Swapping residues in an antibody against a galactose-binding like protein

The target is a galactose-binding like protein from Polyporaceae: MGAIIVVNSSSSPIHVFVSKYSNSNGSDEWFTIAPGKRDSWSRNGWELVAFKNANDTDRAGKYVPVNTEVVFTDFARIAVN

The starting antibody Fv, numbered sequentially along each chain, is: VH: EVQLVQSGAEVKKPGESLKISCKGSGYTFTNYYMHWVRQAPGQRLEWMGSIDTDDGKPAYNQKFKDRFVFSLDTSVSTAYLQISSLKAEDTAVYYCARDDGRFRFYWGQGTTVTVSS VL: DIQMTQSPSSVSASVGDRVTITCSASQGSFSVLNWYQQKPGKAPKLLIYHNDNLESGVPSRFSGSGSGTDFTLTISSLQPEDFATYYCQYIYLSHYTFGGGTKLEIK

Computed backbone of the complex, before any changes:
Amino acid sequence: MGAIIVVNSSSSPIHVFVSKYSNSNGSDEWFTIAPGKRDSWSRNGWELVAFKNANDTDRAGKYVPVNTEVVFTDFARIAVN
Amino acid sequence: EVQLVQSGAEVKKPGESLKISCKGSGYTFTNYYMHWVRQAPGQRLEWMGSIDTDDGKPAYNQKFKDRFVFSLDTSVSTAYLQISSLKAEDTAVYYCARDDGRFRFYWGQGTTVTVSS
Amino acid sequence: DIQMTQSPSSVSASVGDRVTITCSASQGSFSVLNWYQQKPGKAPKLLIYHNDNLESGVPSRFSGSGSGTDFTLTISSLQPEDFATYYCQYIYLSHYTFGGGTKLEIK
């Protein structure tokens, strides 16, 4: 079990979903991360990390392993570290 | 409302065994890891390990991999901590805690265990 | 293994005071730090999750800061109900470590 960390480096709230294919004991709801904040999900393997804005007009995603930091700057600039 | 209700206090002698229960309600029991945490009198909290409530696979802190067994009965949404060959140093409060999948613990009320000769 | 140094081990303070508690981890690059409040005979209660997020229902006088290995819990204006023991919880590579605790007492 490891962590997937998501950092909101934008000036707007973002909505984040992390799939739970590797961890049936995970939450697969949409969560909001406020500007400048971060959150983390416990997982056991590769997961989809989805992003959407409040009015549901922009979407993006990344497929990442555990122990990864995903930094959202905007929908065209999402770093996987 | 999420609730974790643990079994009552135990007074035991060295060498005996016990089994603590932790019943979860207000959520889907098999969707969230269950953790066990020990707190000896006047001491810090110690993480003992966790159990995957879907497949029953435990993961133990190395310190607690002997004499401590995590188990489940998912039909009654209950996790168990079994301690064998009790020692005086096992005197502590034992907590179960639900991990919400985002490293946030929601705690049971604790079970006080006293081991004395 | 990760060592957590929580400071101070105790603090004596008055209602209205500002209190700062620190936790330092010996290492970490993918880390989660939570803060808990524990009153005597009670289970810990989550205050701050993942460094600086305030848990729902927790008063805004509580705040967290820090990242990496150095973290701070601040209570901006103590209230009578805040006298308790505070613990940090550090999660690194699937291992959970609690700090030694800080007992906050009435002066």
């Amino acid at each position: 079990m490891g962590a997937i960390i998501v950092v909101n480096s934008s000036s707007s709230p973002i909505h984040v979903f992390v799939s739970k294919y590797s961890n049936s004991n995970g939450s697969d709801e949409w969560f909001t991360i406020a500007p400048g904040k971060r959150d983390s999900w416990s997982r056991n393997g590769w997961e989809l990390v989805a992003f959407k804005n409040a009015n549901d007009t922009d979407r993006a995603g990344k497929y990442v392993p555990v122990n990864t930091e995903v930094v959202f700057t905007d929908f065209a600039r999402i770093a996987v570290n | 409302e999420v609730q974790l209700v643990q079994s009552g206090a135990e007074v035991k002698k060295p060498g005996e065994s016990l089994k603590i229960s932790c019943k979860g309600s207000g959520y889907t029991f098999t969707n969230y890891y269950m953790h066990w945490v020990r707190q000896a009198p006047g001491q810090r909290l110690e993480w003992m390990g966790s159990i995957d409530t879907d497949d029953g696979k435990p993961a133990y802190n190395q310190k607690f991999k002997d004499r401590f067994v995590f188990s489940l009965d998912t039909s009654v949404s209950t996790a168990y901590l079994q301690i064998s060959s009790l020692k005086a140093e096992d005197t502590a409060v034992y907590y179960c805690a639900r991990d919400d999948g985002r490293f946030r613990f929601y705690w049971g009320q604790g079970t006080t265990v006293t081991v004395s000769s | 293994d990760i060592q957590m140094t929580q400071s101070p081990s105790s603090v004596s303070a008055s209602v209205g005071d500002r209190v700062t508690i620190t936790c330092s981890a010996s290492q970490g690059s993918f880390s989660v730090l939570n803060w808990y409040q524990q009153k005597p005979g009670k289970a810990p209660k989550l205050l701050i999750y993942h460094n600086d997020n305030l848990e729902s229902g927790v008063p805004s006088r509580f705040s967290g800061s820090g990242s990496g290995t150095d973290f701070t819990l601040t209570i901006s204006s103590l209230q009578p109900e805040d006298f308790a023991t505070y613990y940090c919880q550090y999660i690194y590579l699937s291992h959970y470590t609690f700090g030694g605790g800080t007992k906050l007492e009435i002066k």

All structures and binding effects described here are predicted by computation, not measured.

In round 1, the binder bearing VL N51D + VL Y96R is predicted to underperform the starting design. VL Asp51 settles against target Arg38, which the asparagine only grazed, and VL Arg96 hydrogen-bonds to the backbone of target Met1. However, VL Ser94 loses its hold on Met1, which may outweigh these gains. Neither swap is kept.

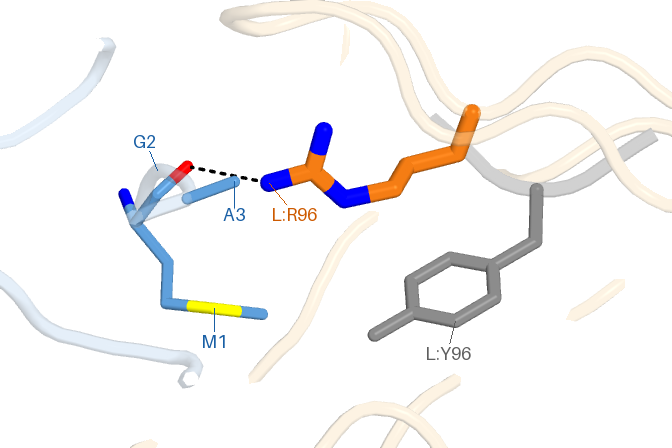
VL Y96R beside target Met1, Gly2 and Ala3, with the old side chain gray, the new one orange and target residues blue. Only one of the repeated predictions is pictured each time, with dashes for its possible hydrogen bonds; a bond that most other predictions lack is treated as absent in the text.

With VH S50V + VL F30L introduced in round 2, predicted affinity holds steady. VH position 50 only brushes target Met1 either way. The smaller VL Leu30 keeps the phenylalanine's contact with target Thr68 and Glu69 but gives up Ile5 and Asn67, suggesting that the full ring is dispensable. The starting design stays.

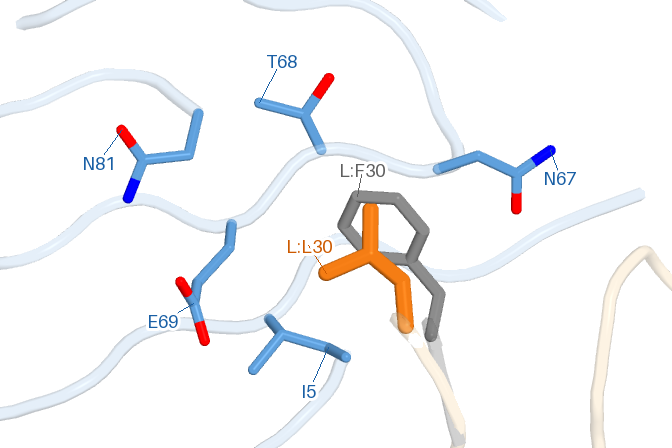
VL F30L with target Ile5, Asn67, Thr68 and Glu69.

The status of VH I51E + VL Y96R in round 3 is diminished predicted affinity. VH Ile51 hardly reached target Asn25, and the glutamate finds no stable partner. VL Arg96 merely skims target Met1, while VL Ser94 again releases Met1 and VH Asn31 loses its backbone hydrogen bond to target Gly26. These uncompensated losses probably matter, and the pair is dropped.

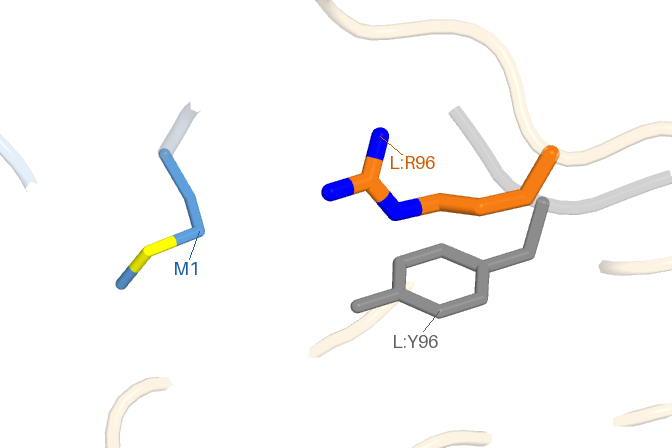
VL Y96R next to target Met1.

In round 4, predicted affinity following VH Y33F + VL N53L turns out far lower. Lacking a hydroxyl, VH Phe33 loses the hydrogen bond to target Asn44, though it rests against Met1, Asn23 and Asn25. VL Leu53 trades a hydrogen bond to the target's Arg38 backbone for contact with Lys37, and the VH Asn31 bond to target Gly26 also goes. Lost polar contacts are a plausible cause, but neither swap can be blamed alone. Both are discarded.

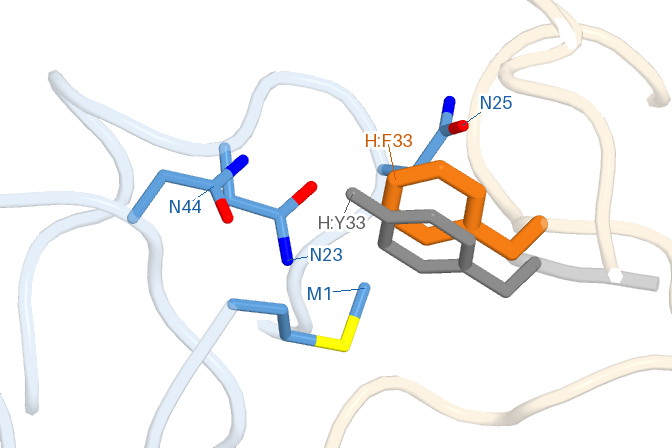
VH Y33F among target Met1, Asn23, Asn25 and Asn44.

The bottom line on VH N31D + VH F103D in round 5 is improved predicted binding. VH Asp31 preserves the backbone bond to target Gly26. In CDR-H3, VH Phe103 lay across target Ala3, Ser40, Trp41 and Ser42, whereas the aspartate hydrogen-bonds to Ser42. A small polar group may suit these serines better than a ring, although VH Gly101 loses its bonding to Ser42 and either swap could be responsible. This becomes the best design so far.

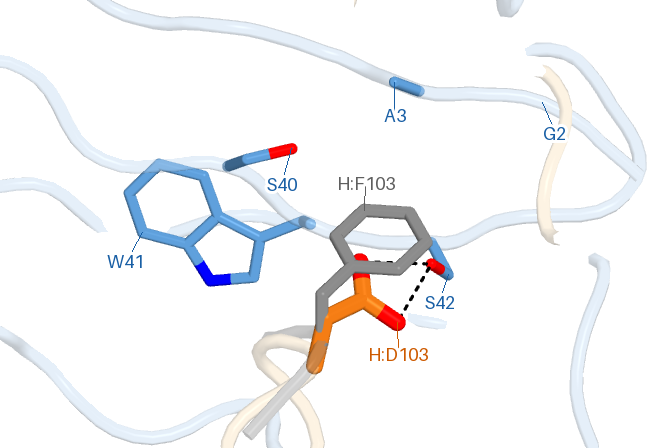
VH F103D with target Ala3, Ser40, Trp41 and Ser42.

In round 6, the binder bearing VH Y33F + VL N51D is predicted to outperform the best design so far. VH Phe33 keeps target Met1 but leaves Asn25 for Ser42, Arg43 and Asn44, and VH Asp52 now hydrogen-bonds to that Asn44. VL Asp51 turns a glancing contact with target Arg38 into a salt bridge. Both swaps appeared earlier in losing pairs, so their value seems to depend on the surrounding sequence. Both are carried forward.

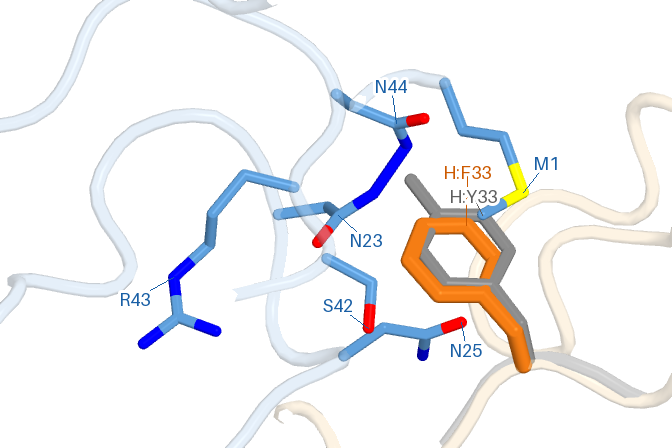
VH Y33F, with the old binder laid onto the new pose, near target Met1, Asn25, Ser42, Arg43 and Asn44.

With VH Y32K + VH D99Q introduced in round 7, predicted affinity falls sharply. VH Tyr32 only grazed target Gly26, while VH Asp99 hydrogen-bonded to target Ser42. The variant cannot be placed reliably on the target, so its contacts offer no explanation, and disruption of the Ser42 bond remains a guess. The pair is rejected.

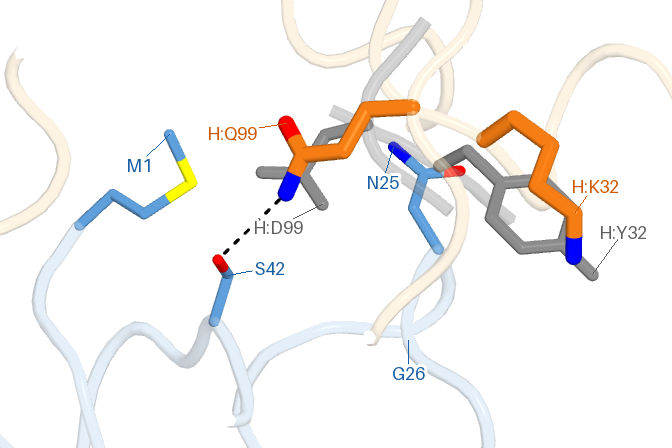
VH Y32K + VH D99Q with target Met1, Asn25, Gly26 and Ser42.

Round 8 leaves VH F33W + VH D103A with diminished predicted affinity. The larger VH Trp33 adds target Asn23 and Asn25 to its contacts, but VH Ala103 loses the aspartate's hydrogen bond to target Ser40 and its packing against Ser40 and Ser42. VH Gly101 also loses backbone bonds to target Ser42 and Arg43. Extra aromatic surface apparently cannot repay a thinner polar network, and neither swap stays.

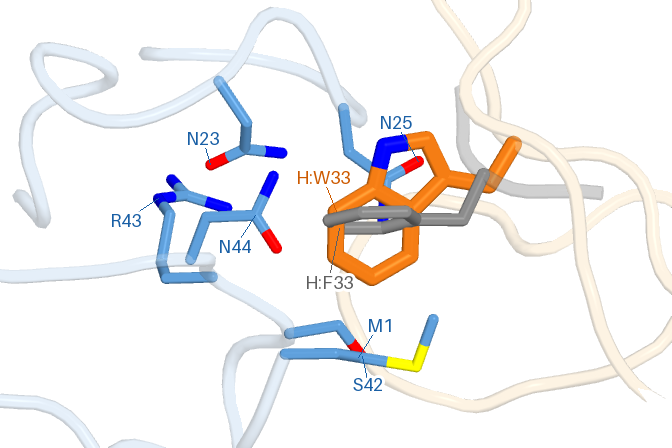
VH F33W among target Met1, Asn23, Asn25, Ser42, Arg43 and Asn44.

In round 9, computed affinity following VH R102Y + VL L93Y turns out lower. VH Tyr102 still lies against target Phe31 and Trp41, but offers target Asp39 a neutral hydrogen bond in place of the arginine's salt bridge. VL Tyr93 extends the leucine's contact with target Asn67 to Ala3 and Ile5. The missing charge, along with lost CDR-H3 bonds to target Ser40 and Ser42, may outweigh that gain. The pair is set aside.

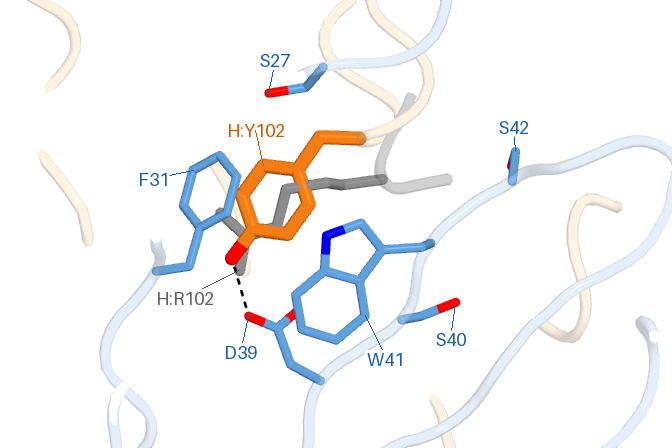
VH R102Y with target Phe31, Asp39 and Trp41.

For VH R102N + VL Y96F in round 10, the bottom line is much poorer predicted binding. The short VH Asn102 touches target Phe31 and bonds to the Ser40 backbone, but loses both Trp41 and the Asp39 salt bridge. VL Phe96 gives up the tyrosine's contact with target Met1. Arginine's reach and charge both seem useful, though the VL swap may share the blame. Neither is kept.

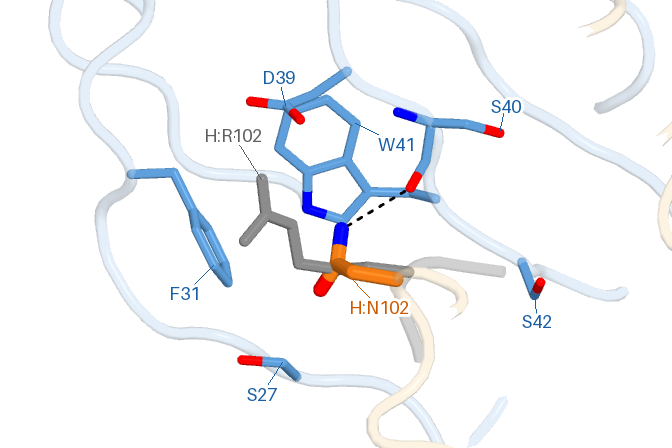
VH R102N with target Phe31, Asp39, Ser40 and Trp41.

In round 11, the binder bearing VH T53Y + VL D52G is predicted to underperform the best design so far. VH position 53 makes no lasting target contact before or after. VL Asp52 rested against target Lys37 and held it through a salt bridge and a backbone hydrogen bond, whereas glycine scarcely meets it. Losing that charge pair is the likelier cause, and both swaps are dropped.

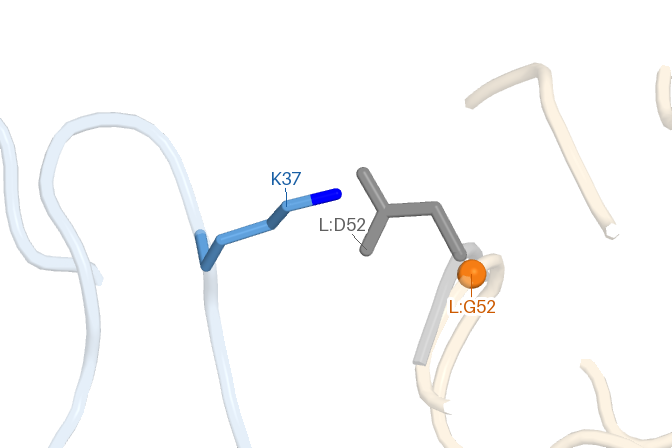
VL D52G beside target Lys37.

With VH D100E + VH R102F introduced in round 12, modelled affinity falls steeply. Neither acid at VH position 100 has a steady target partner. The binder shifts, and VH Phe102 lands on target Phe72, Asp74 and Phe75 instead of the arginine's site at Phe31, Asp39 and Trp41. Phenylalanine cannot pair with Asp39, so the shift suggests that arginine helps position the antibody. The pair is discarded.

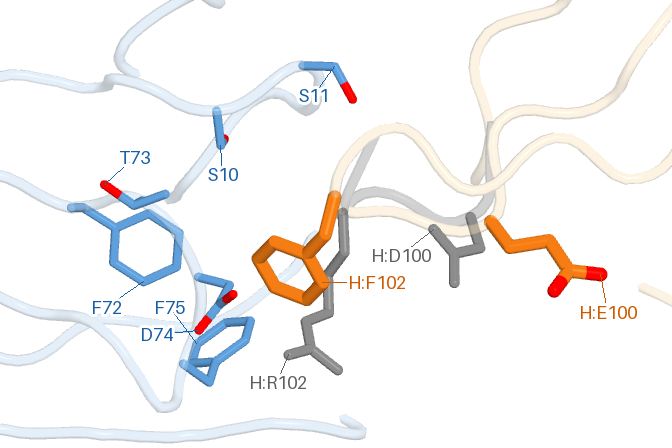
VH D100E + VH R102F, with the old binder laid onto the new pose, near target Phe72, Asp74 and Phe75.

The status of VH F33M + VL H50S in round 13 is retained predicted affinity. VH Met33 touches target Asn25 in place of Met1, Ser42, Arg43 and Asn44. VL Ser50 keeps the histidine's hydrogen bond to target Asp39 but lets go of Ser40. The contacts do not readily explain why these losses cost so little. The best design so far is unchanged.

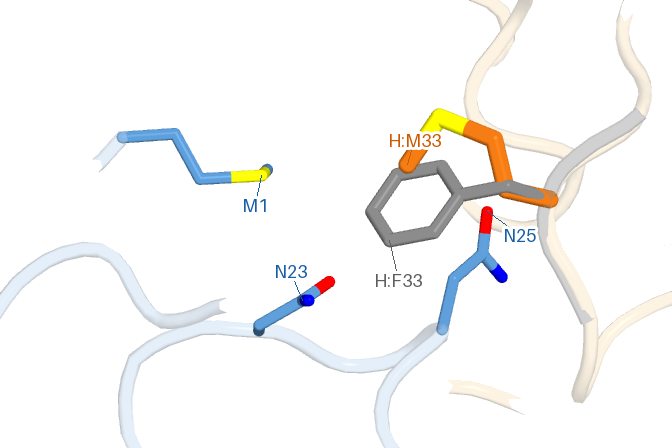
VH F33M, with the old binder laid onto the new pose, near target Met1, Asn23 and Asn25.

In round 14, predicted affinity following VH D103N + VL F30Y turns out about the same. VH Asn103 preserves the aspartate's contacts with target Ser40 and Ser42 and also bonds to the Gly2 backbone. VL Tyr30 sits against target Glu69 and Asn81, as the phenylalanine did. Hydrogen bonding may therefore matter more than charge at VH position 103. Neither swap is adopted.

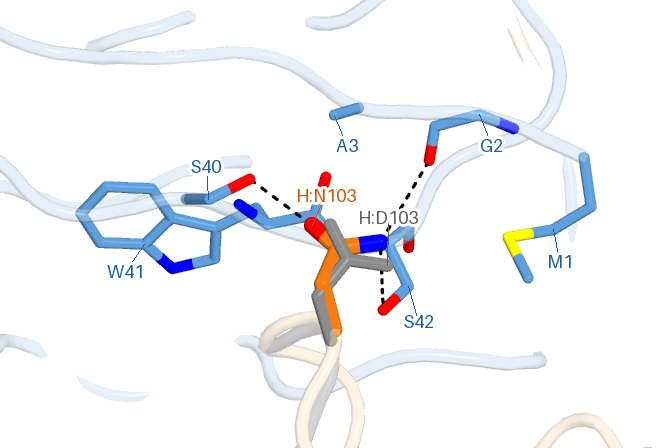
VH D103N with target Gly2, Ser40 and Ser42.

The bottom line on VL N53K + VL Y96R in round 15 is improved predicted binding. Where VL Asn53 only skimmed the target, lysine forms a salt bridge with target Asp39 and a hydrogen bond to the Arg38 backbone. VL Arg96 keeps the tyrosine's contact with target Met1 and adds a bond to the Gly2 backbone. Since Y96R was in two losing pairs, the gain may come from the lysine or from the arginine's changed surroundings. Both swaps are kept.

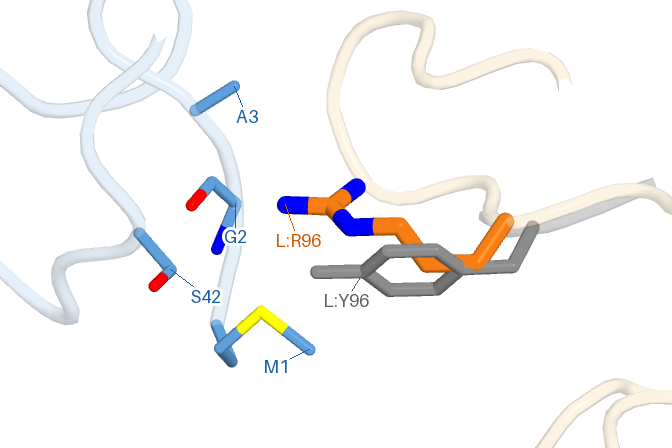
VL Y96R with target Met1, Gly2, Ala3 and Ser42.

The best design overall carries VH N31D + VH Y33F + VH F103D + VL N51D + VL N53K + VL Y96R. It is predicted to bind far better than the start, with a confidently modelled interface. Its sequence is: VH: EVQLVQSGAEVKKPGESLKISCKGSGYTFTDYFMHWVRQAPGQRLEWMGSIDTDDGKPAYNQKFKDRFVFSLDTSVSTAYLQISSLKAEDTAVYYCARDDGRDRFYWGQGTTVTVSS VL: DIQMTQSPSSVSASVGDRVTITCSASQGSFSVLNWYQQKPGKAPKLLIYHDDKLESGVPSRFSGSGSGTDFTLTISSLQPEDFATYYCQYIYLSHRTFGGGTKLEIK

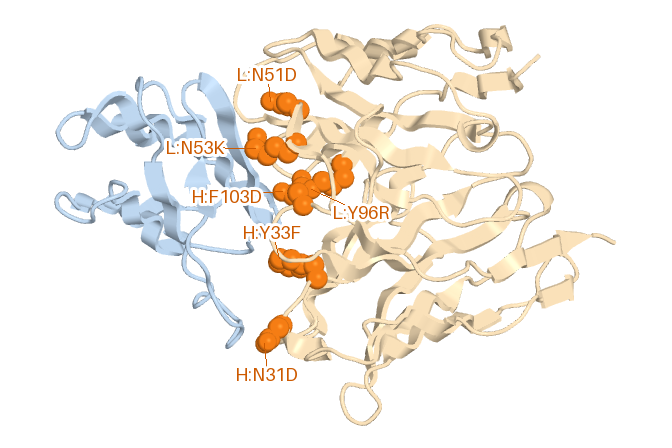
The whole final complex, with the target pale blue, the binder pale orange and side chains that differ from the start as orange spheres.

The predictions favor a binder that matches the charges and hydrogen-bonding groups of the target strand from Lys37 to Arg43. Acidic VL Asp52 and Asp51 meet target Lys37 and Arg38, while basic VL Lys53 and VH Arg102 meet target Asp39. The case for keeping VH Arg102, which also lies against target Phe31, is the most consistent, since every pair replacing it fares worse. Facing target Ser40 and Ser42, the predictions favor a small hydrogen-bonding residue, aspartate or asparagine, at VH position 103, supported by VH Asp99 and the VH Gly101 backbone.

Around target Met1, the favored design uses VH Phe33, VH His35, VL Ser94 and VL Arg96, although the phenylalanine and arginine appear to suit only some combinations. VL positions 30 and 50 look more tolerant. The predictions argue against removing charged partners of the strand, or trading its hydrogen bonds for extra hydrophobic bulk. Because every swap is tested in a pair, these preferences for individual positions remain inferences.